How does a small helical protein get a grip on a surface made mostly of loops? This site mixed nonpolar side chains with charged ones and with stretches of bare backbone, so a binder had to cover the greasy parts while leaving the polar groups with partners. The target was a cupin from an unclassified Bosea, possibly a single domain of the protein, and the starting design was a 64-residue minibinder. Every structure and effect I describe came from computation, with nothing measured at the bench.

Here was the target: MNLLEHETQPLEKWRDGVMTLMRVSALVKAHQLCIFEQFCDPGLGAPLHIHAVEEVLEVMEGTAEIHLSGQTRIVQSNVSVLIPAGAKHGFKNIGTGILKVRATLAAPIFEASYDDRAELSRRYVP

And here was the starting binder: MTKEEKNALKFFLLALEVFEVRLSLADSEEEKDAIEEYSVEQIRVNIKNKKIAEKYVKELKAAR

Here is the predicted structure of the unmutated complex.
């Protein structure tokens, strides 16, 4: 039984005003998915990007403006957004407190191609 | 390179990274075969231009 104690997981600076906890990844022997949580200051989040895999993005706490495939929606807590592989998406915190989101990717690592940079982003590669 | 070709390349490079990581974690040839089959299908579904998609399917298989 592989029990993953979340309290021991490091809080990592992902970008300015965005902190991440990687809950499940290839680094803890996941083969098919990763799960991470992000804590975003007001006005911040994720710039437009794609993944090669499906994602579920859940708003856990706060209010997000979410862009997906040319559409924008305001999304409250206790709502999940299903993001197809290859679909361009991003989000930002439009509230006044911390936005907490949870992302599940159908890959054991984080991988992304961002619109605002040429280099691919990848993390948690064993 | 056209915009279509650039978008397909970006998708393929991400898909290849996932493929290689999944292969490195696989415990059997049967699991590796299933991983390849999945990755090939994802390329074919997400790269709309069939000629480009088949080019990258061949490159993916060659990377195994």
């Amino acid at each position: 039984m592989n029990l993953l104690e979340h309290e021991t997981q490091p809080l990592e600076k992902w970008r300015d005003g965005v902190m991440t906890l990687m809950r499940v990844s290839a680094l803890v022997k996941a083969h098919q998915l990763c799960i991470f949580e992000q804590f975003c200051d007001p006005g911040l989040g994720a710039p437009l990007h794609i993944h090669a895999v499906e994602e579920v993005l859940e708003v856990m706490e706060g209010t997000a403006e979410i862009h997906l495939s040319g559409q924008t929606r305001i999304v409250q807590s206790n709502v999940s957004v299903l993001i197809p592989a290859g679909a361009k998406h991003g989000f930002k915190n439009i509230g006044t407190g911390i936005l907490k989101v949870r992302a599940t990717l159908a890959a054991p690592i984080f991988e992304a191609s961002y619109d605002d940079r040429a280099e691919l982003s990848r993390r948690y590669v064993p | 390179m056209t915009k279509e070709e650039k978008n397909a390349l970006k998708f393929f490079l991400l898909a290849l990274e996932v493929f290689e990581v999944r292969l490195s974690l696989a415990d059997s040839e049967e699991e590796k075969d299933a991983i390849e089959e999945y990755s090939v299908e994802q390329i074919r579904v997400n790269i709309k231009n069939k000629k480009i998609a088949e080019k990258y399917v061949k490159e993916l298989k060659a990377a195994r």

The binder met the target mainly through its first helix. Mutations were always in the binder, and each trial was compared with the parent sequence, meaning the best design up to that point.

The first trial was Leu25→Thr, in the first helix, where leucine rested against the target's His31 and Pro108. Carrying this mutation, the binder was predicted to be much weaker than the parent sequence. Threonine kept His31 but lost Pro108, and a new hydrogen bond from the binder's Arg22 to the backbone of target Gln32 did not compensate. The shorter, more polar side chain probably could not span the patch.

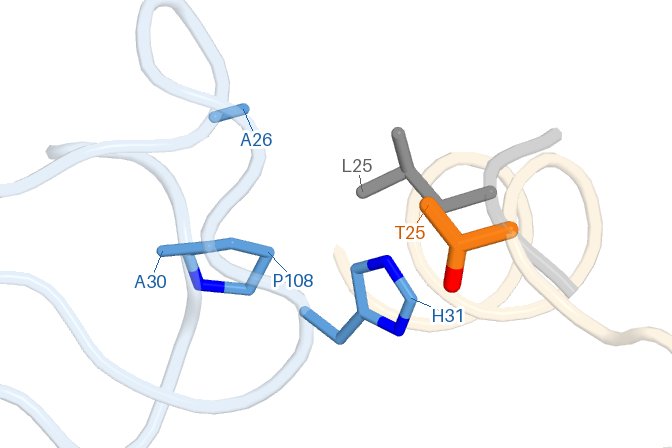
Leu25→Thr near target Ala26, Ala30, His31 and Pro108, with the old side chain gray, the new one orange and the target's residues blue. Each close-up shows one of several predicted models, with close polar atoms joined by dashes; only those that persist from model to model count as bonds in the text.

Next came Asn46→His, in the second helix, where asparagine lay against target Ala85. This variant, set against the parent sequence, was modelled as an about equivalent binder. Histidine kept the contact and added a hydrogen bond to the Ala85 backbone. Such a bond may gain little when it merely replaces one to water, and the mutation was not kept.

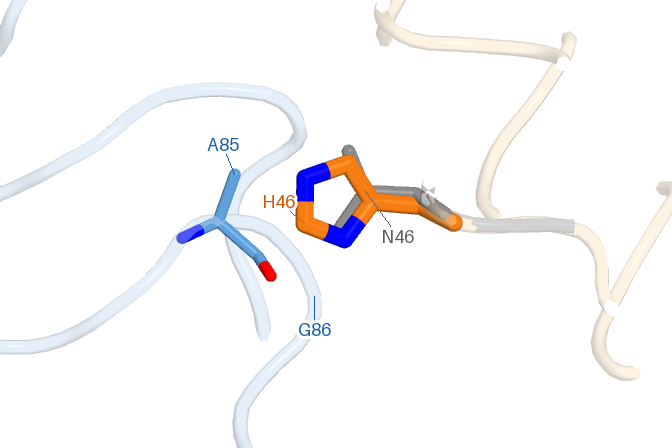
Asn46→His beside target Ala85 and Gly86.

The same neighbour of target Ala85 was then changed by Asn46→Ile. According to the prediction, this made the binder far worse at holding the target. Isoleucine found no lasting contact, and the binder's Leu14 came away from target Ile50 and His51, although binder Lys10, Phe11 and Leu25 picked up new contacts. Perhaps a side chain branched so close to the backbone fitted poorly here and shifted the whole binder.

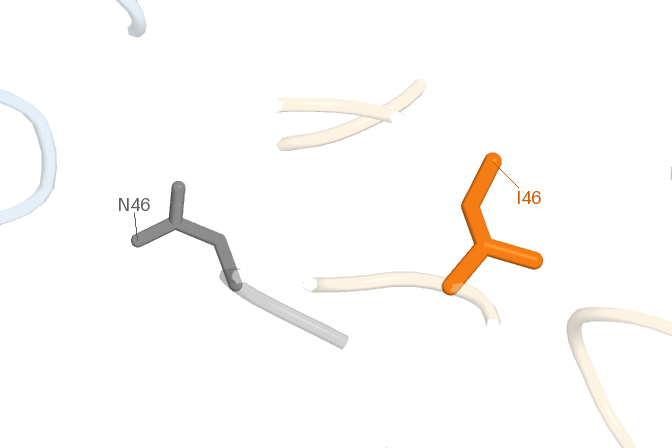
Asn46→Ile, with the old binder laid onto the new pose and no target residue near enough to draw.

The following trial was Leu14→Lys. This first-helix leucine nestled among the target's Ile50, His51, Glu111, Ala112, Ser113 and Leu120. With lysine there, the binder was expected to be much weaker than the parent sequence. Lysine hydrogen-bonded to target Ser121, and binder Arg22 to the Gln32 backbone, but the contacts with Ile50, His51 and Leu120 disappeared. A flexible, charged chain was apparently a poor substitute for compact nonpolar packing.

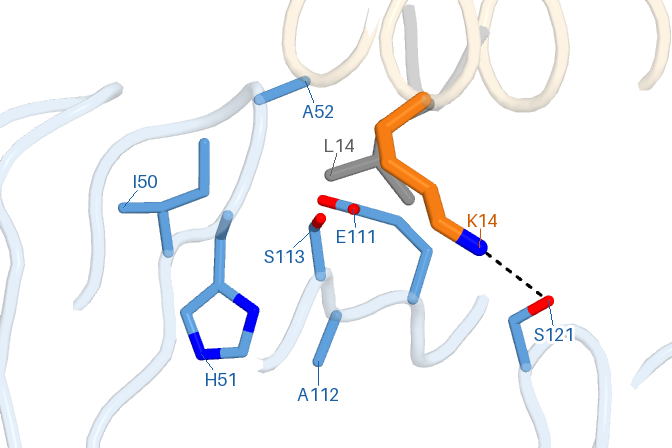
Leu14→Lys among target Ile50, His51, Ala52, Glu111, Ala112, Ser113 and Ser121.

Then came Leu14→Phe + Arg22→Tyr + Asp27→Met + Glu31→Lys. Leu14 occupied the pocket I just described, and Arg22 hydrogen-bonded to the backbone of target Ala106 while leaning on Pro108. Asp27, in the connecting loop, and Glu31, in the second helix, only grazed target His31. The variant was computed to bind far more weakly than the parent sequence, and it could not be placed reliably on the target. Aromatic rings may have been awkward fits at 14 and 22, but no single mutation could be blamed.

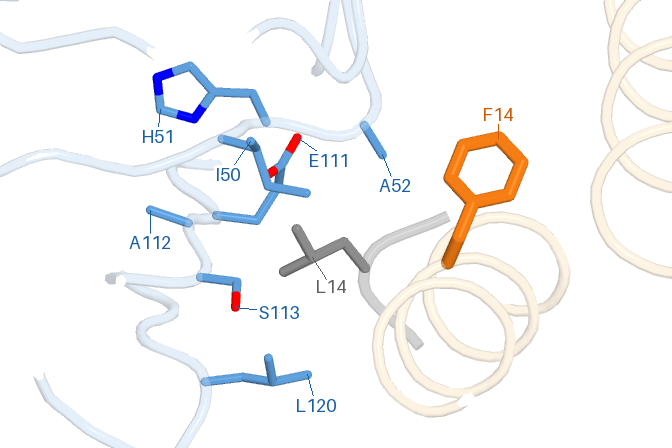
Leu14→Phe, with the variant laid onto the earlier design's pose, among target Ile50, His51, Ala52, Glu111, Ala112, Ser113 and Leu120.

Ser24→Lys changed a first-helix residue that had no regular contact with the target. According to the prediction, it made the binder better at holding on. Lysine reached the backbone of target Pro126 and formed a hydrogen bond, probably because its long chain could deliver an amino group where serine fell short. This variant became the parent sequence.

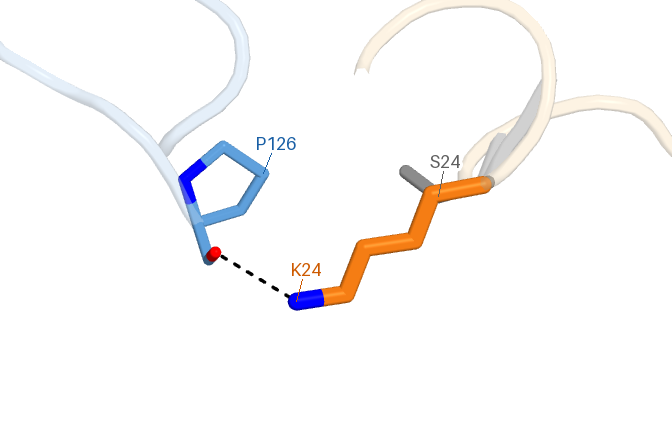
Ser24→Lys beside target Pro126.

On that background came Lys10→Arg + Glu17→Gly + Ser39→Pro + Val40→Phe. In the first helix, Lys10 brushed target Ser113, and Glu17 formed a salt bridge with target Arg122. Ser39 and Val40, in the second helix, made no lasting target contact. Carrying these mutations, the binder was predicted to be weaker than the parent sequence. Arg10 hydrogen-bonded to Ser113 and to the backbone of Arg117 and Ala118, and lay against Ala118 and Leu120. However, the salt bridge was gone, and binder Phe11 left target Ala85. Pro39 and Phe40 stayed off the target, though proline might have distorted its helix; the causes could not be separated.

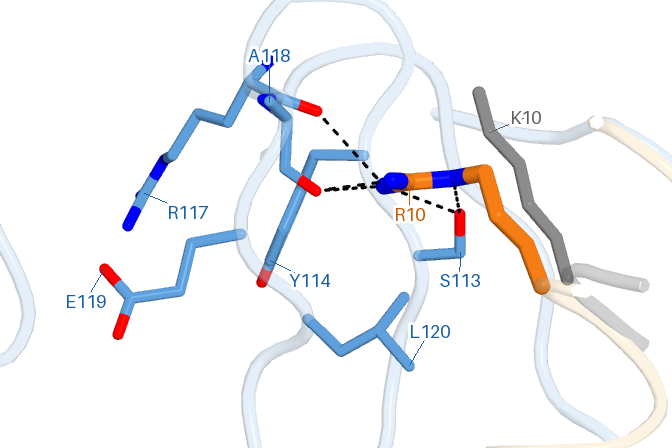
Lys10→Arg near target Ser113, Tyr114, Arg117, Ala118, Glu119 and Leu120.

The next trial paired Leu14→His + Leu25→Gln, replacing the leucine in the pocket by target Ile50 and the leucine on target His31 and Pro108. This variant, set against the parent sequence, was modelled as a much weaker binder, with no trustworthy bound arrangement. Putting polar groups into both packing sites was the likely problem, though their shares were unknown.

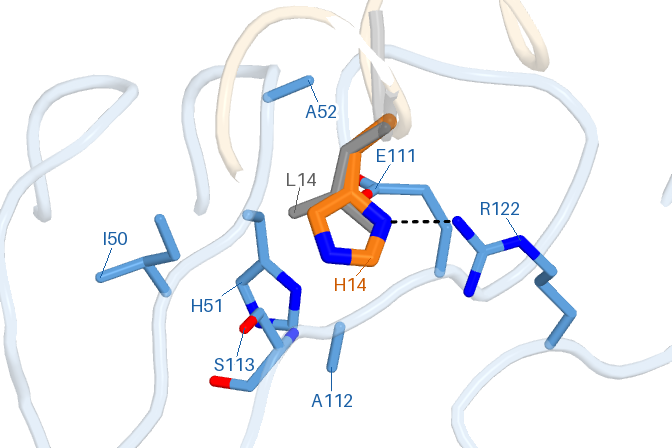
Leu14→His among target Ile50, His51, Ala52, Glu111, Ala112, Ser113 and Arg122.

Then we had Phe11→Val + Val18→Trp + Val21→Ile + Asn46→Ser. Along the first helix, Phe11 covered target Ala52, Ala85 and Gly86, Val18 met Val53, Ala107 and Glu111, and Val21 met Ile109 and Pro126. Asn46 now only skimmed Ala85 and Gly86. According to the prediction, the combination made the binder far worse at holding the target, and its position was uncertain. Shrinking the side chain at 11 could have left a gap, and tryptophan at 18 could have crowded the surface, but neither was tested alone.

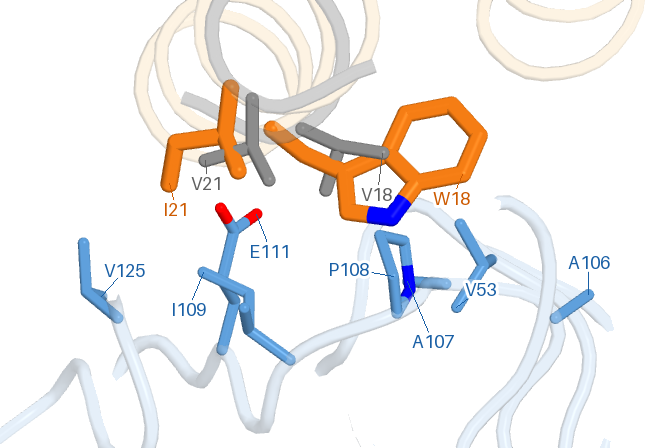
Val18→Trp + Val21→Ile near target Val53, Ala106, Ala107, Pro108, Ile109, Glu111 and Val125.

Leu14→Lys + Asn46→Gln again changed the pocket leucine, along with the asparagine lightly touching target Ala85 and Gly86. Carrying this pair, the binder was expected to be much weaker than the parent sequence. Lysine hydrogen-bonded to target Ala112 and Ser121, and glutamine to the Ala85 backbone. Yet position 14 again lost Ile50, His51 and Leu120, suggesting that the added hydrogen bonds could not pay for the missing packing.

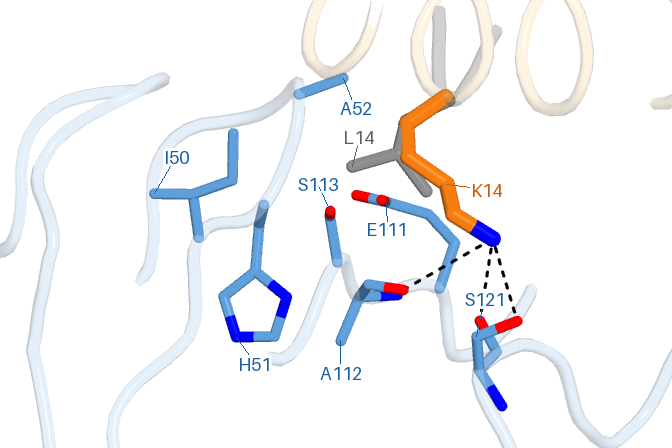
Leu14→Lys with target Ile50, His51, Ala52, Glu111, Ala112, Ser113 and Ser121.

Next was Lys10→Gln + Leu25→Thr + Asp27→Thr + Glu31→Leu. Lys10 grazed target Ser113, and the others gathered around target His31: Leu25 lay on it and on Pro108, Asp27 brushed it, and the binder's Glu31 hydrogen-bonded to it. Against the parent sequence, this variant was computed to be a far weaker binder, and no dependable complex emerged. Leu25→Thr had been costly by itself, so it was a plausible contributor.

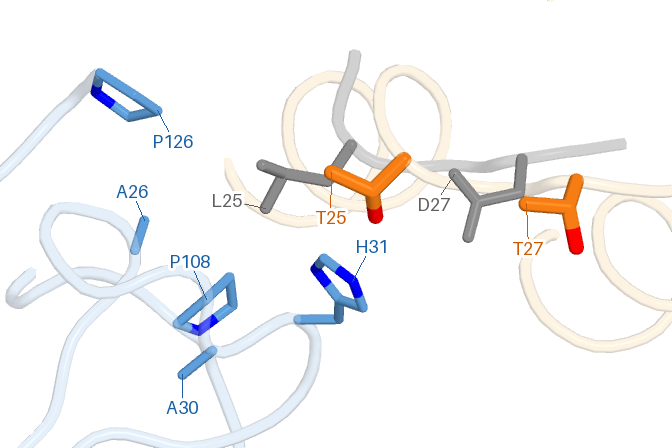
Leu25→Thr + Asp27→Thr near target Ala26, Ala30, His31, Pro108 and Pro126.

Glu20→Lys + Asp33→Glu changed a residue in each helix, neither in steady touch with the target. According to the prediction, the pair made the binder better at holding it. The new side chains also stayed clear, and binder Glu31 lost its hydrogen bond to target His31, so the contacts did not explain the gain. Altered charge or glutamate's greater liking for helices might have helped. Both mutations entered the parent sequence.

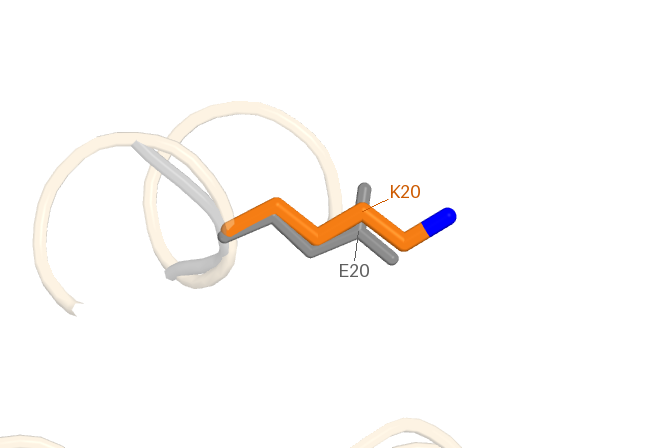
Glu20→Lys, with no target residue close enough to draw.

Leu14→Asn returned to the leucine enclosed by target Ile50, His51, Leu120 and the stretch from Glu111 to Ser113. With this mutation, the binder was predicted to be weaker than the parent sequence. Asparagine touched Ala52 and Glu111 and hydrogen-bonded to Glu111, Ser113 and Arg122, while the backbone of binder Leu13 also bonded to Arg122. The penalty was milder than lysine's had been against earlier parents. A group of roughly leucine's size, with its polar atoms satisfied, perhaps recovered part of what the lost packing had supplied.

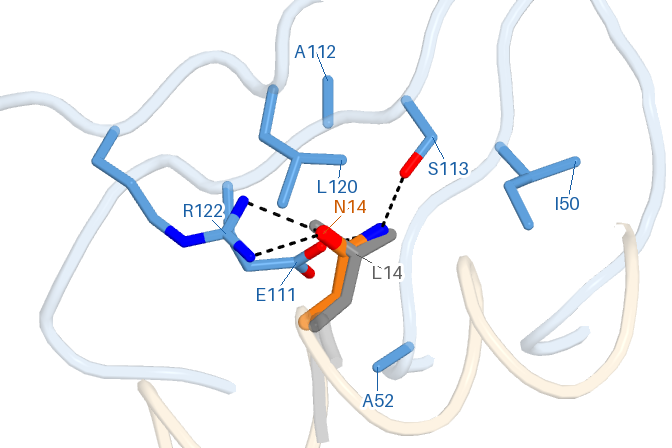
Leu14→Asn among target Ile50, Ala52, Glu111, Ala112, Ser113, Leu120 and Arg122.

Then came Ala8→Ser + Glu17→Gly + Val45→Arg + Asn46→Leu. Ala8, in the first helix, and Val45, in the second, had no settled target contact. Glu17 held its salt bridge to target Arg122, and Asn46 lay on target Ala85. This variant, set against the parent sequence, was modelled as a stronger binder. Ser8 and Arg45 remained off the target, and Leu46 rested on Ala85, which binder Phe11 left. Gly17 only brushed Ile109 and Arg122, but Arg122 gained a hydrogen bond to the backbone of binder Leu13. No mutation could be credited individually, although the salt bridge was evidently dispensable in this company. All four were carried forward.

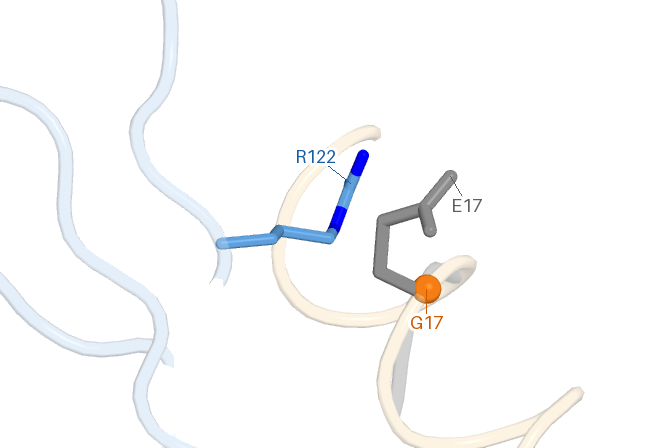
Glu17→Gly beside target Arg122.

Arg22→Ala removed the first-helix side chain that hydrogen-bonded to the backbone of target Ala106. According to the prediction, this made the binder far worse at holding the target. Alanine scarcely reached His31 and Pro108. Binder Leu14 also lost target His51, and Lys24 lost its bond to Pro126, although Glu31 regained its bond to His31. Arginine's long reach to the backbone probably helped seat the whole helix.

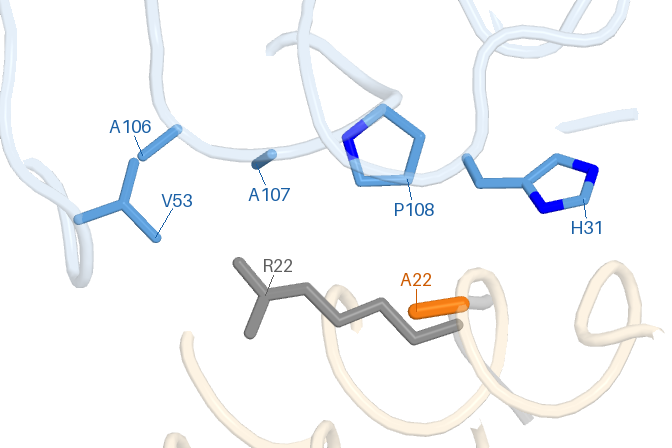
Arg22→Ala near target His31, Val53, Ala106, Ala107 and Pro108.

Leu14→Ser put a small side chain in place of the leucine filling the pocket between target Ile50 and Leu120. Carrying it, the binder was expected to be much weaker than the parent sequence. Serine touched only Glu111. It apparently offered neither leucine's bulk nor asparagine's hydrogen bonds.

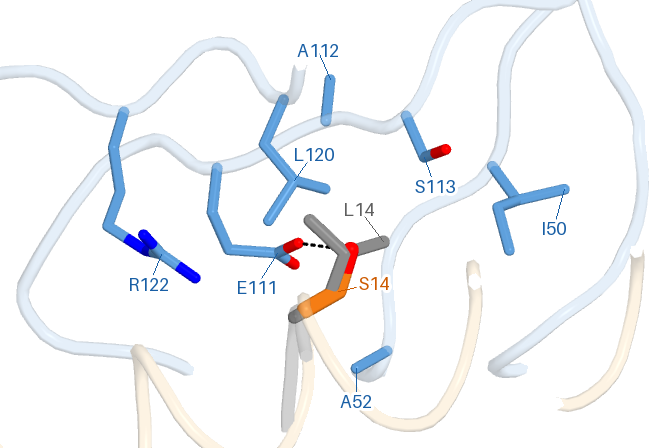
Leu14→Ser among target Ile50, Ala52, Glu111, Ala112, Ser113, Leu120 and Arg122.

The best design overall therefore carried Ala8→Ser + Glu17→Gly + Glu20→Lys + Ser24→Lys + Asp33→Glu + Val45→Arg + Asn46→Leu. It was predicted to bind far better than the starting design, with a confidently modelled interface.

Its sequence was: MTKEEKNSLKFFLLALGVFKVRLKLADSEEEKEAIEEYSVEQIRRLIKNKKIAEKYVKELKAAR

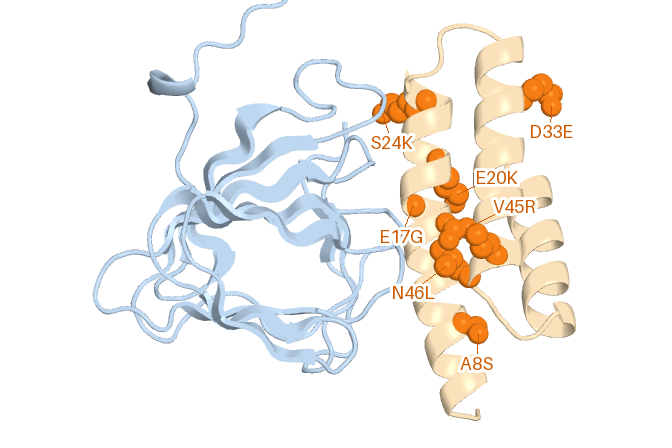
The whole final complex, with the target pale blue, the binder pale orange and the side chains that differ from the start as orange spheres.

So what did this target want from a binder? The predictions favored a nonpolar stripe along the first helix, with leucine at 14 in the pocket by target Ile50, His51 and Leu120, and leucine at 25 across His31 and Pro108. The binder's Phe11, Leu13, Val18 and Val21 completed the stripe, although none was changed on its own. They also favored long, basic side chains that reached the target's backbone: arginine at 22 for Ala106, and lysine at 24 for Pro126. Position 46, against target Ala85, accepted asparagine, histidine or, alongside other mutations, leucine.

The predictions argued against small, polar or charged residues at 14, threonine at 25, alanine at 22 and isoleucine at 46. Above all, they favored keeping the packing of those leucines, since no hydrogen bond gained in exchange made up for losing it.